The target is a nuclear transport factor 2 family protein from Actinomycetota, possibly a single domain of it. The site combines helical surface with nearby loops and strands, and the binder is an antibody Fv. All structures and binding outcomes here are computer predictions, not measurements.

Target sequence: MSEQNVQLFQKAYDAFNRRDVEANLALMDDDVEGVPRVAAIESSYHGHEGTRRWWKDLLDAFPDMTAEVGEVRELGDVTVGAVHLRGRGAGSDIPSDQRVWQVCRWRHGKCIWWGIFDAQDEALKAVGLGE

Starting design: VH: EVQLLQSGAELVRPGALVKLSCKASGFNISTDPIHWVKQRPEQGLEWFGWINARVEFTIYDPKFQGKASITADTSSNTAYLQLSSLTSEDTAVYYCAGWTYKIHALDYWGQGTSVTVSS VL: DVLMTQTPLSLPVSLGDQASISCRSSQSLLHSNGNNYLEWYLQKPGQSPKLLIYKASNRASGVPDRFSGSGSGTDFTLKISRVEAEDLGVYYCFQSHSYPDTFGGGTKLEIK

Modelled complex:
Amino acid sequence: MSEQNVQLFQKAYDAFNRRDVEANLALMDDDVEGVPRVAAIESSYHGHEGTRRWWKDLLDAFPDMTAEVGEVRELGDVTVGAVHLRGRGAGSDIPSDQRVWQVCRWRHGKCIWWGIFDAQDEALKAVGLGE
Amino acid sequence: EVQLLQSGAELVRPGALVKLSCKASGFNISTDPIHWVKQRPEQGLEWFGWINARVEFTIYDPKFQGKASITADTSSNTAYLQLSSLTSEDTAVYYCAGWTYKIHALDYWGQGTSVTVSS
Amino acid sequence: DVLMTQTPLSLPVSLGDQASISCRSSQSLLHSNGNNYLEWYLQKPGQSPKLLIYKASNRASGVPDRFSGSGSGTDFTLKISRVEAEDLGVYYCFQSHSYPDTFGGGTKLEIK
């Protein structure tokens, strides 16, 4: 069982916490698709341009957001990681404290798809590991 | 135009250490990884591993972990392969190759560096 | 490790012949994204390897259309419709599906 994608998952969030978008893009495929709220199916972000736009949208809403990576499971080319998001709403100054599960599908050192889920069982079901 | 220019031939003693370089132009090692490939005389190709220089992340074939060290210097756009505890089994040509995520393959290759380990 | 077995090891041809090279992997190279991560490289005498085919069937830039790749899963084929002198050398299949990445043993295409 390889741990390489677990390390890449952590490095992606380390880059986010440093606001180093270029380091994060070095882990994103040119054609990556990202879905920040899979259950809502509200928006998706494509490629490096889409990734930059996602960071802008997120940090415009929560300028001080930080992410703490918990357990990350690697199952083949997929990682499912627990992530604790903390920040304050830009206009409201109201604290936000959320636990989410991010699924990342990896291909030879870069993420080709990611989705964020509000519950672990939803994340696991989405990659065929339900129950 | 992409070029991967490798350092010159090495003639070294058993047990020595050698560091080979691969300077890229037209290929940005901060966005796409450099791979290393070994070819013993009149034999096939053998993959060693790669480096993502931007995040300082390397993958090795387990058979070469400890023998090989892959590093990079983003400011000079140069990747390195260091080989330690050299034996006659390390006599080979060593290629660097540029992996592009546009096609997910080893798109560009250096000219190779010959290393000869002589007693 | 994924074992890559090429046949034949040596393929003597006359110029203008069709040539066919087989590569079989010990594990499926079909990724969950639908792509087969199998590549073909040509190493001409005295030169570095050169990419011919990626994702099993896509020709790399500048590769003549007489080269074609096919196959899926564990069985892959490279075909050359009309062999030219510049096609002589050793052909390697390569998988980048599972670490460590591995090459096949090579097929030497040479003149009878």
């Amino acid at each position: 069982m390889s741990e390489q994608n677990v390390q890449l998952f952590q490095k992606a969030y380390d880059a986010f916490n440093r606001r180093d978008v270029e380091a994060n893009l070095a882990l994103m495929d040119d054609d990556v698709e990202g879905v920040p709220r899979v259950a809502a199916i509200e928006s998706s972000y494509h490629g490096h341009e889409g990734t930059r736009r996602w960071w802008k949208d997120l940090l415009d809403a929560f300028p001080d957001m930080t992410a703490e990576v918990g357990e990350v499971r690697e199952l083949g080319d997929v990682t499912v990681g627990a992530v604790h998001l903390r920040g304050r709403g830009a206009g409201s100054d109201i604290p936000s404290d959320q636990r989410v599960w991010q699924v990342c599908r990896w291909r030879h050192g870069k993420c080709i798809w990611w989705g964020i889920f509000d519950a672990q069982d939803e994340a696991l079901k989405a990659v065929g590991l339900g129950e | 135009e992409v070029q991967l220019l490798q350092s010159g031939a090495e003639l070294v003693r058993p047990g020595a250490l050698v560091k080979l370089s691969c300077k890229a132009s037209g290929f940005n090692i901060s966005t796409d990884p450099i791979h290393w490939v070994k070819q013993r005389p009149e034999q096939g190709l053998e993959w060693f591993g790669w480096i993502n220089a931007r995040v300082e992340f390397t993958i090795y074939d387990p058979k070469f972990q400890g023998k090989a060290s892959i590093t990079a210097d983003t400011s000079s756009n140069t990747a390195y392969l260091q080989l330690s505890s050299l034996t006659s089994e390390d006599t080979a040509v060593y290629y660097c190759a540029g992996w592009t995520y546009k096609i997910h393959a080893l798109d560009y290759w250096g000219q190779g560096t010959s290393v000869t380990v002589s007693s | 490790d994924v074992l890559m077995t090429q046949t034949p090891l040596s393929l003597p041809v006359s110029l203008g012949d069709q040539a066919s090279i087989s590569c079989r992997s010990s594990q499926s190279l079909l990724h969950s994204n639908g792509n087969n991560y199998l590549e073909w490289y040509l190493q001409k005498p005295g030169q570095s390897p050169k990419l011919l085919i990626y994702k099993a069937s896509n020709r790399a830039s500048g590769v003549p259309d007489r080269f074609s790749g096919s196959g899926s899963g564990t069985d892959f084929t490279l075909k050359i419709s009309r062999v030219e002198a510049e096609d002589l050398g050793v052909y390697y299949c390569f998988q980048s599906h599972s670490y460590p990445d591995t090459f096949g043993g090579g097929t030497k295409l040479e003149i009878k």

Numbering is sequential along each chain rather than by an antibody scheme. Binder residues are marked heavy or light, and all others belong to the target. At the start, both chains gather around the target's Arg107, His108, Gly109 and Lys110, while CDR-H2 also reaches across its helices. Each step modifies the baseline, meaning the best design so far.

Once heavy Trp50Glu/light His31Lys is introduced, predicted binding becomes far weaker. Heavy Trp50 had rested against His108 and Gly109, while light His31 hydrogen-bonded to Asp77 and the Trp106 backbone. The variant cannot be placed reliably on the target. Trading rings for flexible, charged side chains may disrupt both patches, but the two effects cannot be separated.

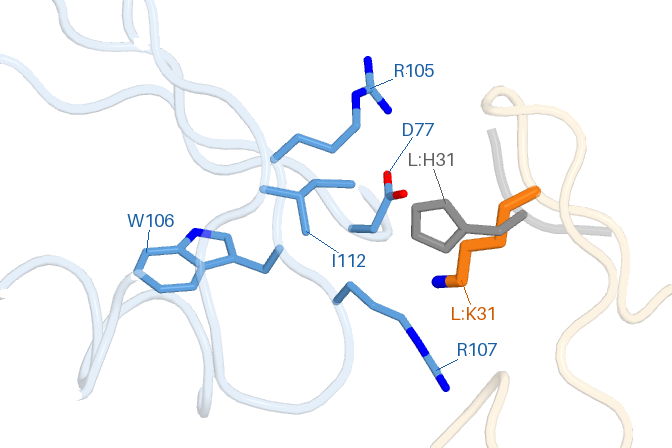
Light His31Lys is overlaid on the earlier pose, with the old side chain gray, the new one orange, and target Asp77, Arg105, Trp106, Arg107 and Ile112 blue. Throughout, dashed lines are the polar contacts of just the one model drawn; the discussion ignores those that don't recur across predictions.

After heavy Pro33Gln, modelled binding is better than the baseline's. The proline, in CDR-H1, had no lasting contact with the target. Glutamine hydrogen-bonds to both the backbone and side chain of His108, so its reach and polar amide probably explain the gain. The change is kept.

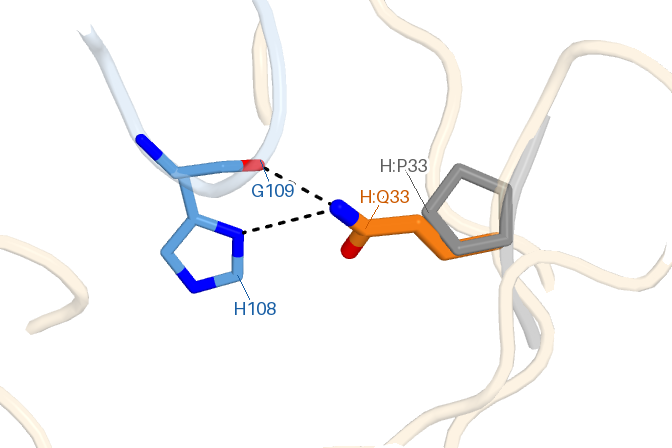
Heavy Pro33Gln is shown beside target His108 and Gly109.

Heavy Asn52Leu is a predicted improvement over the baseline. This CDR-H2 position gives up a hydrogen bond to the Ala26 backbone and packs against that residue instead. Heavy Thr31 also meets Ala26, while heavy Arg54 leaves it. Nonpolar contact seems to suit this helical alanine better, and the leucine is carried forward.

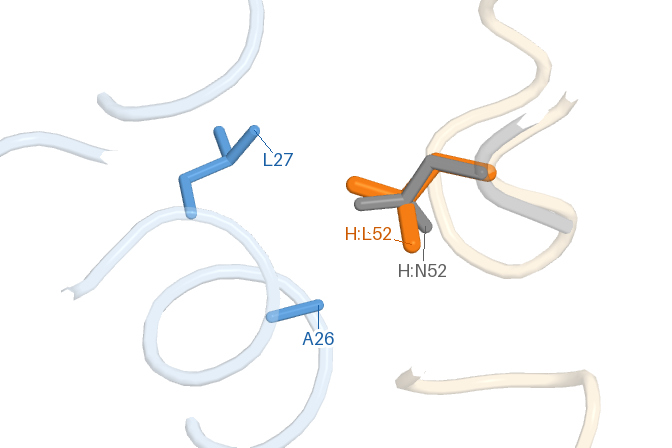
Heavy Asn52Leu appears with target Ala26 and Leu27.

The next change is heavy Phe57Leu, and expected binding declines sharply. In CDR-H2, the phenylalanine lay along Gln4, Gln7 and Leu8 of the target's first helix. Leucine touches Leu8 and Lys11 but neither glutamine, suggesting that this surface needs the breadth of a ring.

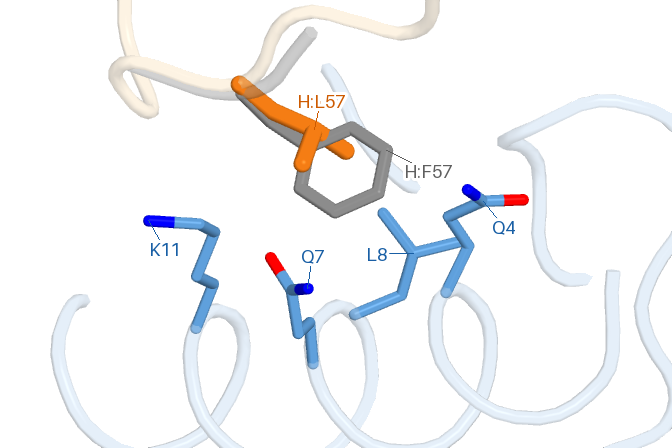
Heavy Phe57Leu is drawn with target Gln4, Gln7, Leu8 and Lys11.

With heavy Leu52Arg in place, the Fv is predicted to be a much weaker binder. Leucine had covered Ala26, and no dependable bound arrangement emerges for arginine. A spot that accepts asparagine and prefers leucine may have neither room nor a partner for a long, charged side chain.

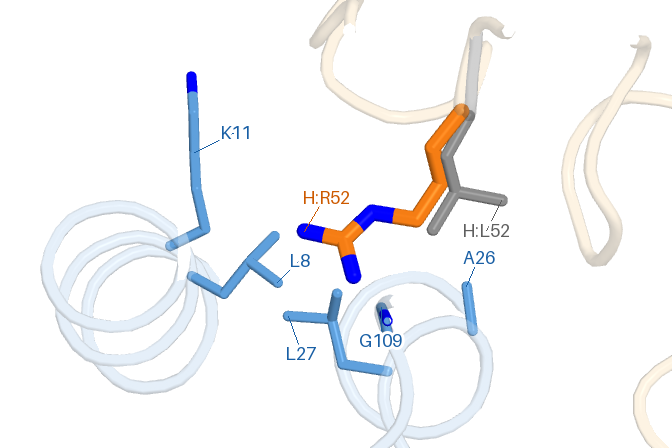
Heavy Leu52Arg is overlaid on the earlier pose near target Leu8, Lys11, Ala26, Leu27 and Gly109.

Computed binding after heavy Trp50Tyr is far worse than the baseline's. The variant's placement is uncertain, so its contacts are unknown. Tyrosine is still aromatic, which suggests that the size and shape of tryptophan's double ring matter where CDR-H2 meets His108 and Gly109.

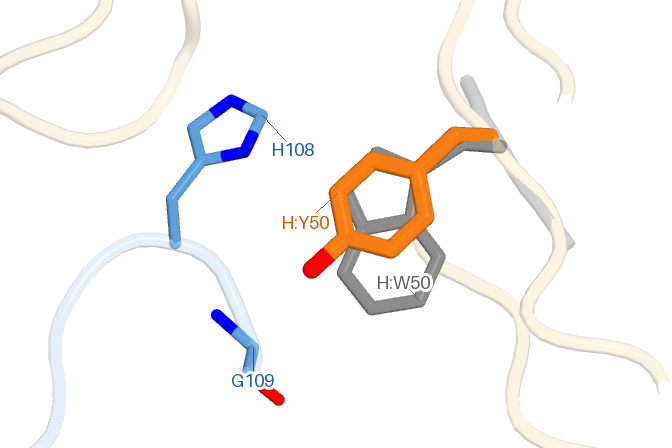
Heavy Trp50Tyr is shown with target His108 and Gly109.

In terms of predicted binding, heavy Gln33Tyr is a large setback. Glutamine had engaged His108 through both backbone and side chain, whereas the tyrosine variant finds no convincing fit. A bulky, rigid ring probably cannot reproduce the amide's hydrogen-bond geometry.

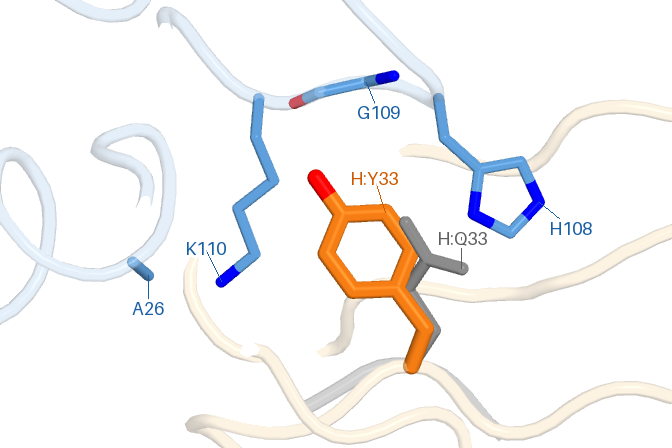
Heavy Gln33Tyr appears among target Ala26, His108, Gly109 and Lys110.

The next step makes light Tyr99His, and modelled binding is about unchanged. Either ring at this CDR-L3 position leans on His108, and elsewhere heavy Tyr101 picks up contact with Asp29. Histidine seems an adequate substitute, but the baseline keeps tyrosine.

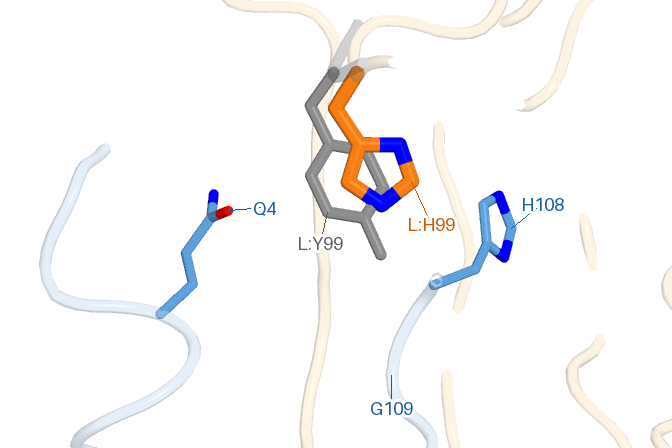
Light Tyr99His is drawn beside target Gln4, His108 and Gly109.

Once light Ser32Ala is introduced, the Fv is expected to bind neither more tightly nor more weakly. The CDR-L1 serine hydrogen-bonded to Asp77 and Arg105, while alanine makes no persistent contact. Those bonds may be worth little more than the bonds to water they replace. Serine stays.

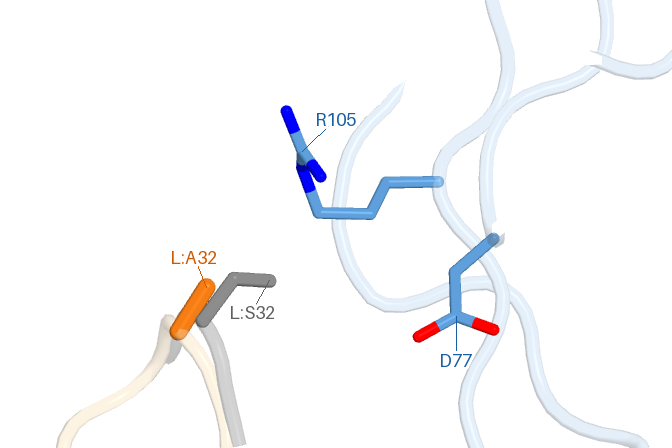
Light Ser32Ala is shown with target Asp77 and Arg105.

After light Tyr99Asn, predicted binding is worse than the baseline's. Asparagine loses the packing against His108 and only grazes Gln4. Farther away, heavy Thr31 and heavy Leu52 come off Ala26 as heavy Arg54 returns to it. Since histidine was tolerated, a ring looks like the useful feature here.

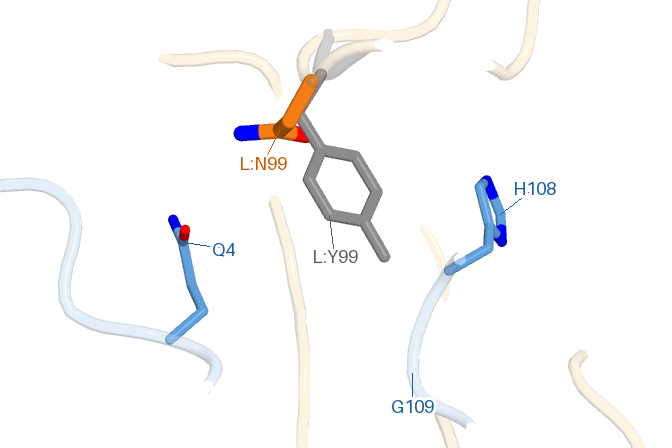
Light Tyr99Asn appears with target Gln4, His108 and Gly109.

For computed binding, heavy Gln33Lys is a major loss. The variant has no trustworthy pose to compare with glutamine's bonds to His108. Lysine can donate hydrogen bonds but, unlike an amide, cannot accept them when charged, and it may also be repelled by nearby Lys110.

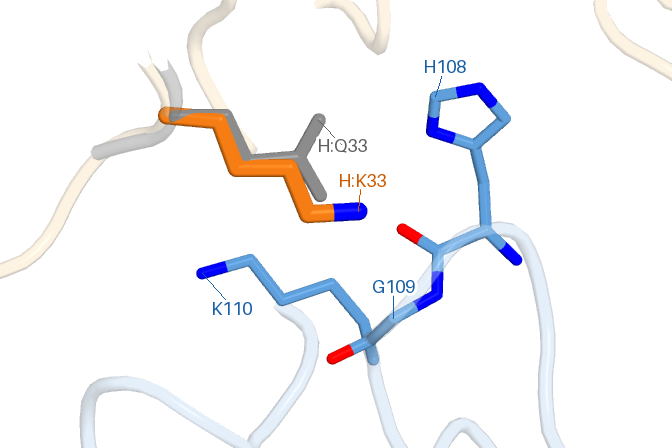
Heavy Gln33Lys is overlaid on the earlier pose beside target His108, Gly109 and Lys110.

The change heavy His35Ile comes next, and predicted binding declines. Both side chains at this CDR-H1 position merely brush His108. Heavy Arg54 replaces heavy Thr31 against Ala26, and heavy Tyr101 gains a hydrogen bond to the His108 backbone. These shifts do not clearly explain the decline.

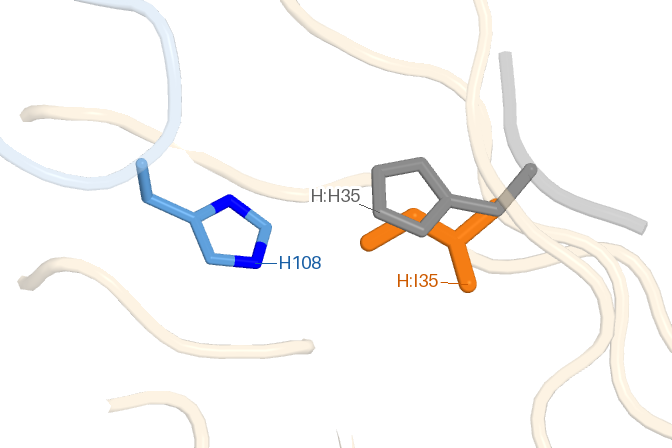
Heavy His35Ile is drawn near target His108.

With light Asp101Leu introduced, modelled binding becomes far weaker. The CDR-L3 aspartate both hydrogen-bonded to His108 and pressed against it, and the leucine variant cannot be positioned with confidence. Leucine is roughly similar in shape, so losing a polar, negatively charged partner for His108 is the likely cause.

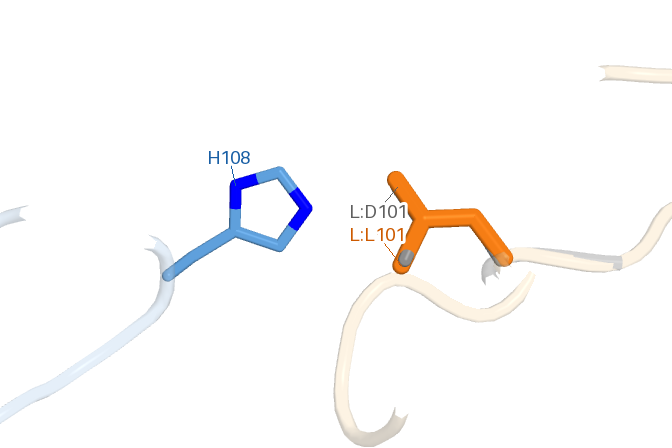
Light Asp101Leu is overlaid on the earlier pose next to target His108.

Expected binding after heavy His104Phe falls below the baseline's. From CDR-H3, histidine hydrogen-bonded to both Asp29 and Arg107 and lay against the arginine. Phenylalanine packs against Asp29, Arg107 and Lys110 but makes neither bond. Broader packing apparently does not repay the loss of polar contacts among these charged residues.

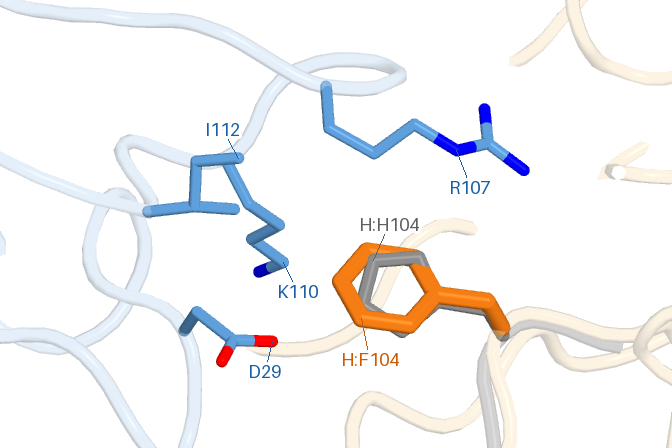
Heavy His104Phe is shown with target Asp29, Arg107, Lys110 and Ile112.

In terms of predicted binding, heavy Thr31Val/light Ser96Thr improves on the baseline. Heavy Val31, in CDR-H1, keeps its backbone hydrogen bond to Lys110 but loses contact with Ala26. Light Thr96, in CDR-L3, preserves its backbone and side-chain bonds to Arg107 and adds packing against His108, plausibly through the extra methyl group. Elsewhere, heavy Tyr101 reaches Asp29, light Tyr99 reaches Met1, and light Ser32 loses its bond to Arg105. Neither change can be credited alone, and both join the baseline.

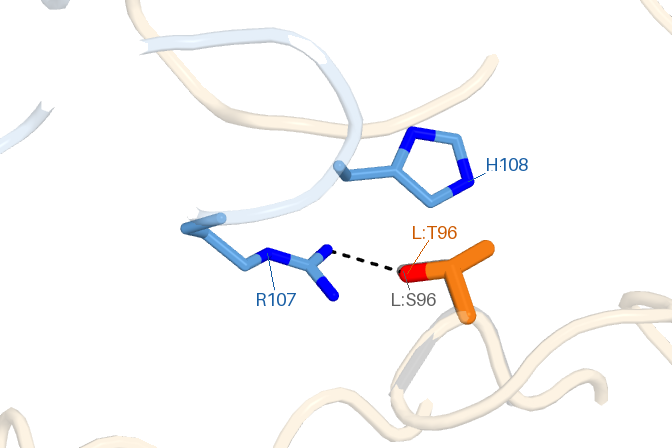
Light Ser96Thr appears beside target Arg107 and His108.

Another step makes heavy His104Glu, and computed binding drops steeply. No reliable complex emerges. Histidine had bridged the oppositely charged Asp29 and Arg107, whereas glutamate could suit the arginine but would probably repel the aspartate. Like the phenylalanine result, this points to a need to both donate and accept hydrogen bonds.

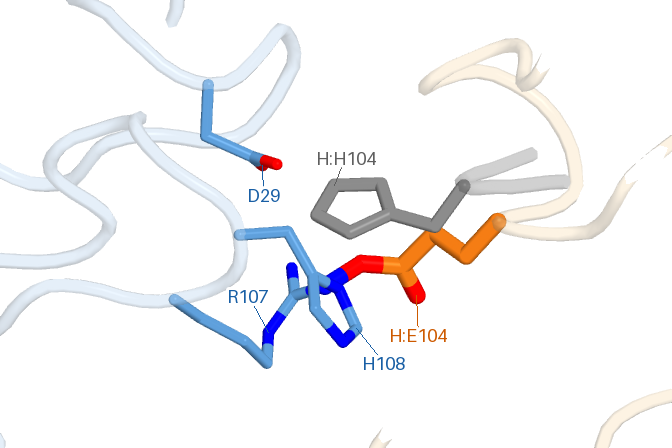
Heavy His104Glu is drawn with target Asp29, Arg107 and His108.

Once heavy Tyr101Leu/light His31Asn is introduced, the Fv is predicted to bind more weakly. In CDR-H3, heavy Leu101 retains the tyrosine's contacts with Asp29, Asp30 and Lys110 but misses His48. In CDR-L1, light His31 had hydrogen-bonded to Asp77 and rested on Arg107, and asparagine only skims them. Heavy His104 also loses its bond to Arg107. Shorter reach at either changed position could be responsible, and neither change is kept.

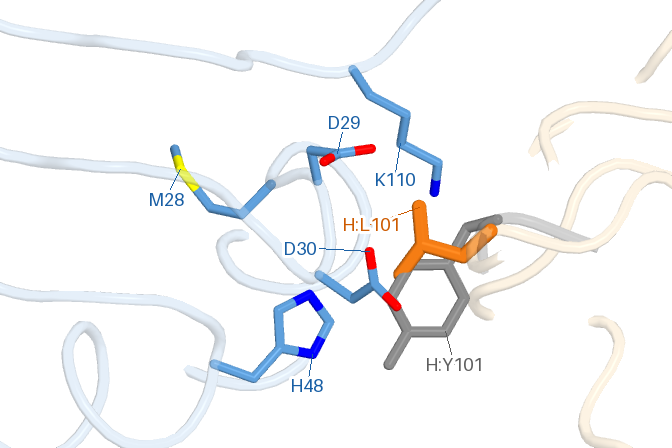
Heavy Tyr101Leu is shown among target Met28, Asp29, Asp30, His48 and Lys110.

The best design overall carries heavy Thr31Val/Pro33Gln/Asn52Leu and light Ser96Thr. It is predicted to bind far better than the starting design, and its interface is modelled with confidence.

Final design: VH: EVQLLQSGAELVRPGALVKLSCKASGFNISVDQIHWVKQRPEQGLEWFGWILARVEFTIYDPKFQGKASITADTSSNTAYLQLSSLTSEDTAVYYCAGWTYKIHALDYWGQGTSVTVSS VL: DVLMTQTPLSLPVSLGDQASISCRSSQSLLHSNGNNYLEWYLQKPGQSPKLLIYKASNRASGVPDRFSGSGSGTDFTLKISRVEAEDLGVYYCFQTHSYPDTFGGGTKLEIK

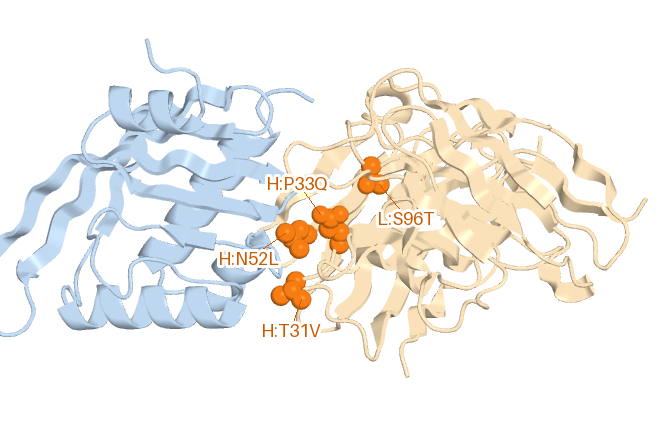
The whole final complex shows the target in pale blue, the binder in pale orange, and side chains that differ from the start as orange spheres.

The predictions favor a binder that surrounds the target's His108 with both polar partners and rings. That means an amide at heavy 33, aspartate at light 101, tryptophan at heavy 50, and tyrosine or histidine at light 99. Next door, they favor histidine at heavy 104 to link Asp29 and Arg107. Light Thr96 bonds to Arg107 and heavy Val31 to Lys110, though their benefit is seen only as a pair. Along the helices, the preferred side chains are nonpolar: leucine at heavy 52 against Ala26, and phenylalanine at heavy 57 across the first helix. The hydroxyl of light Ser32 appears dispensable.

The predictions argue against long, positive side chains at heavy 33 or 52, a bulky ring at heavy 33, and smaller side chains at heavy 50 or 57. They also disfavor nonpolar replacements at heavy 35, heavy 104 or light 101, an acid at heavy 104, and loss of the ring at light 99 or of those at heavy 101 and light 31 together.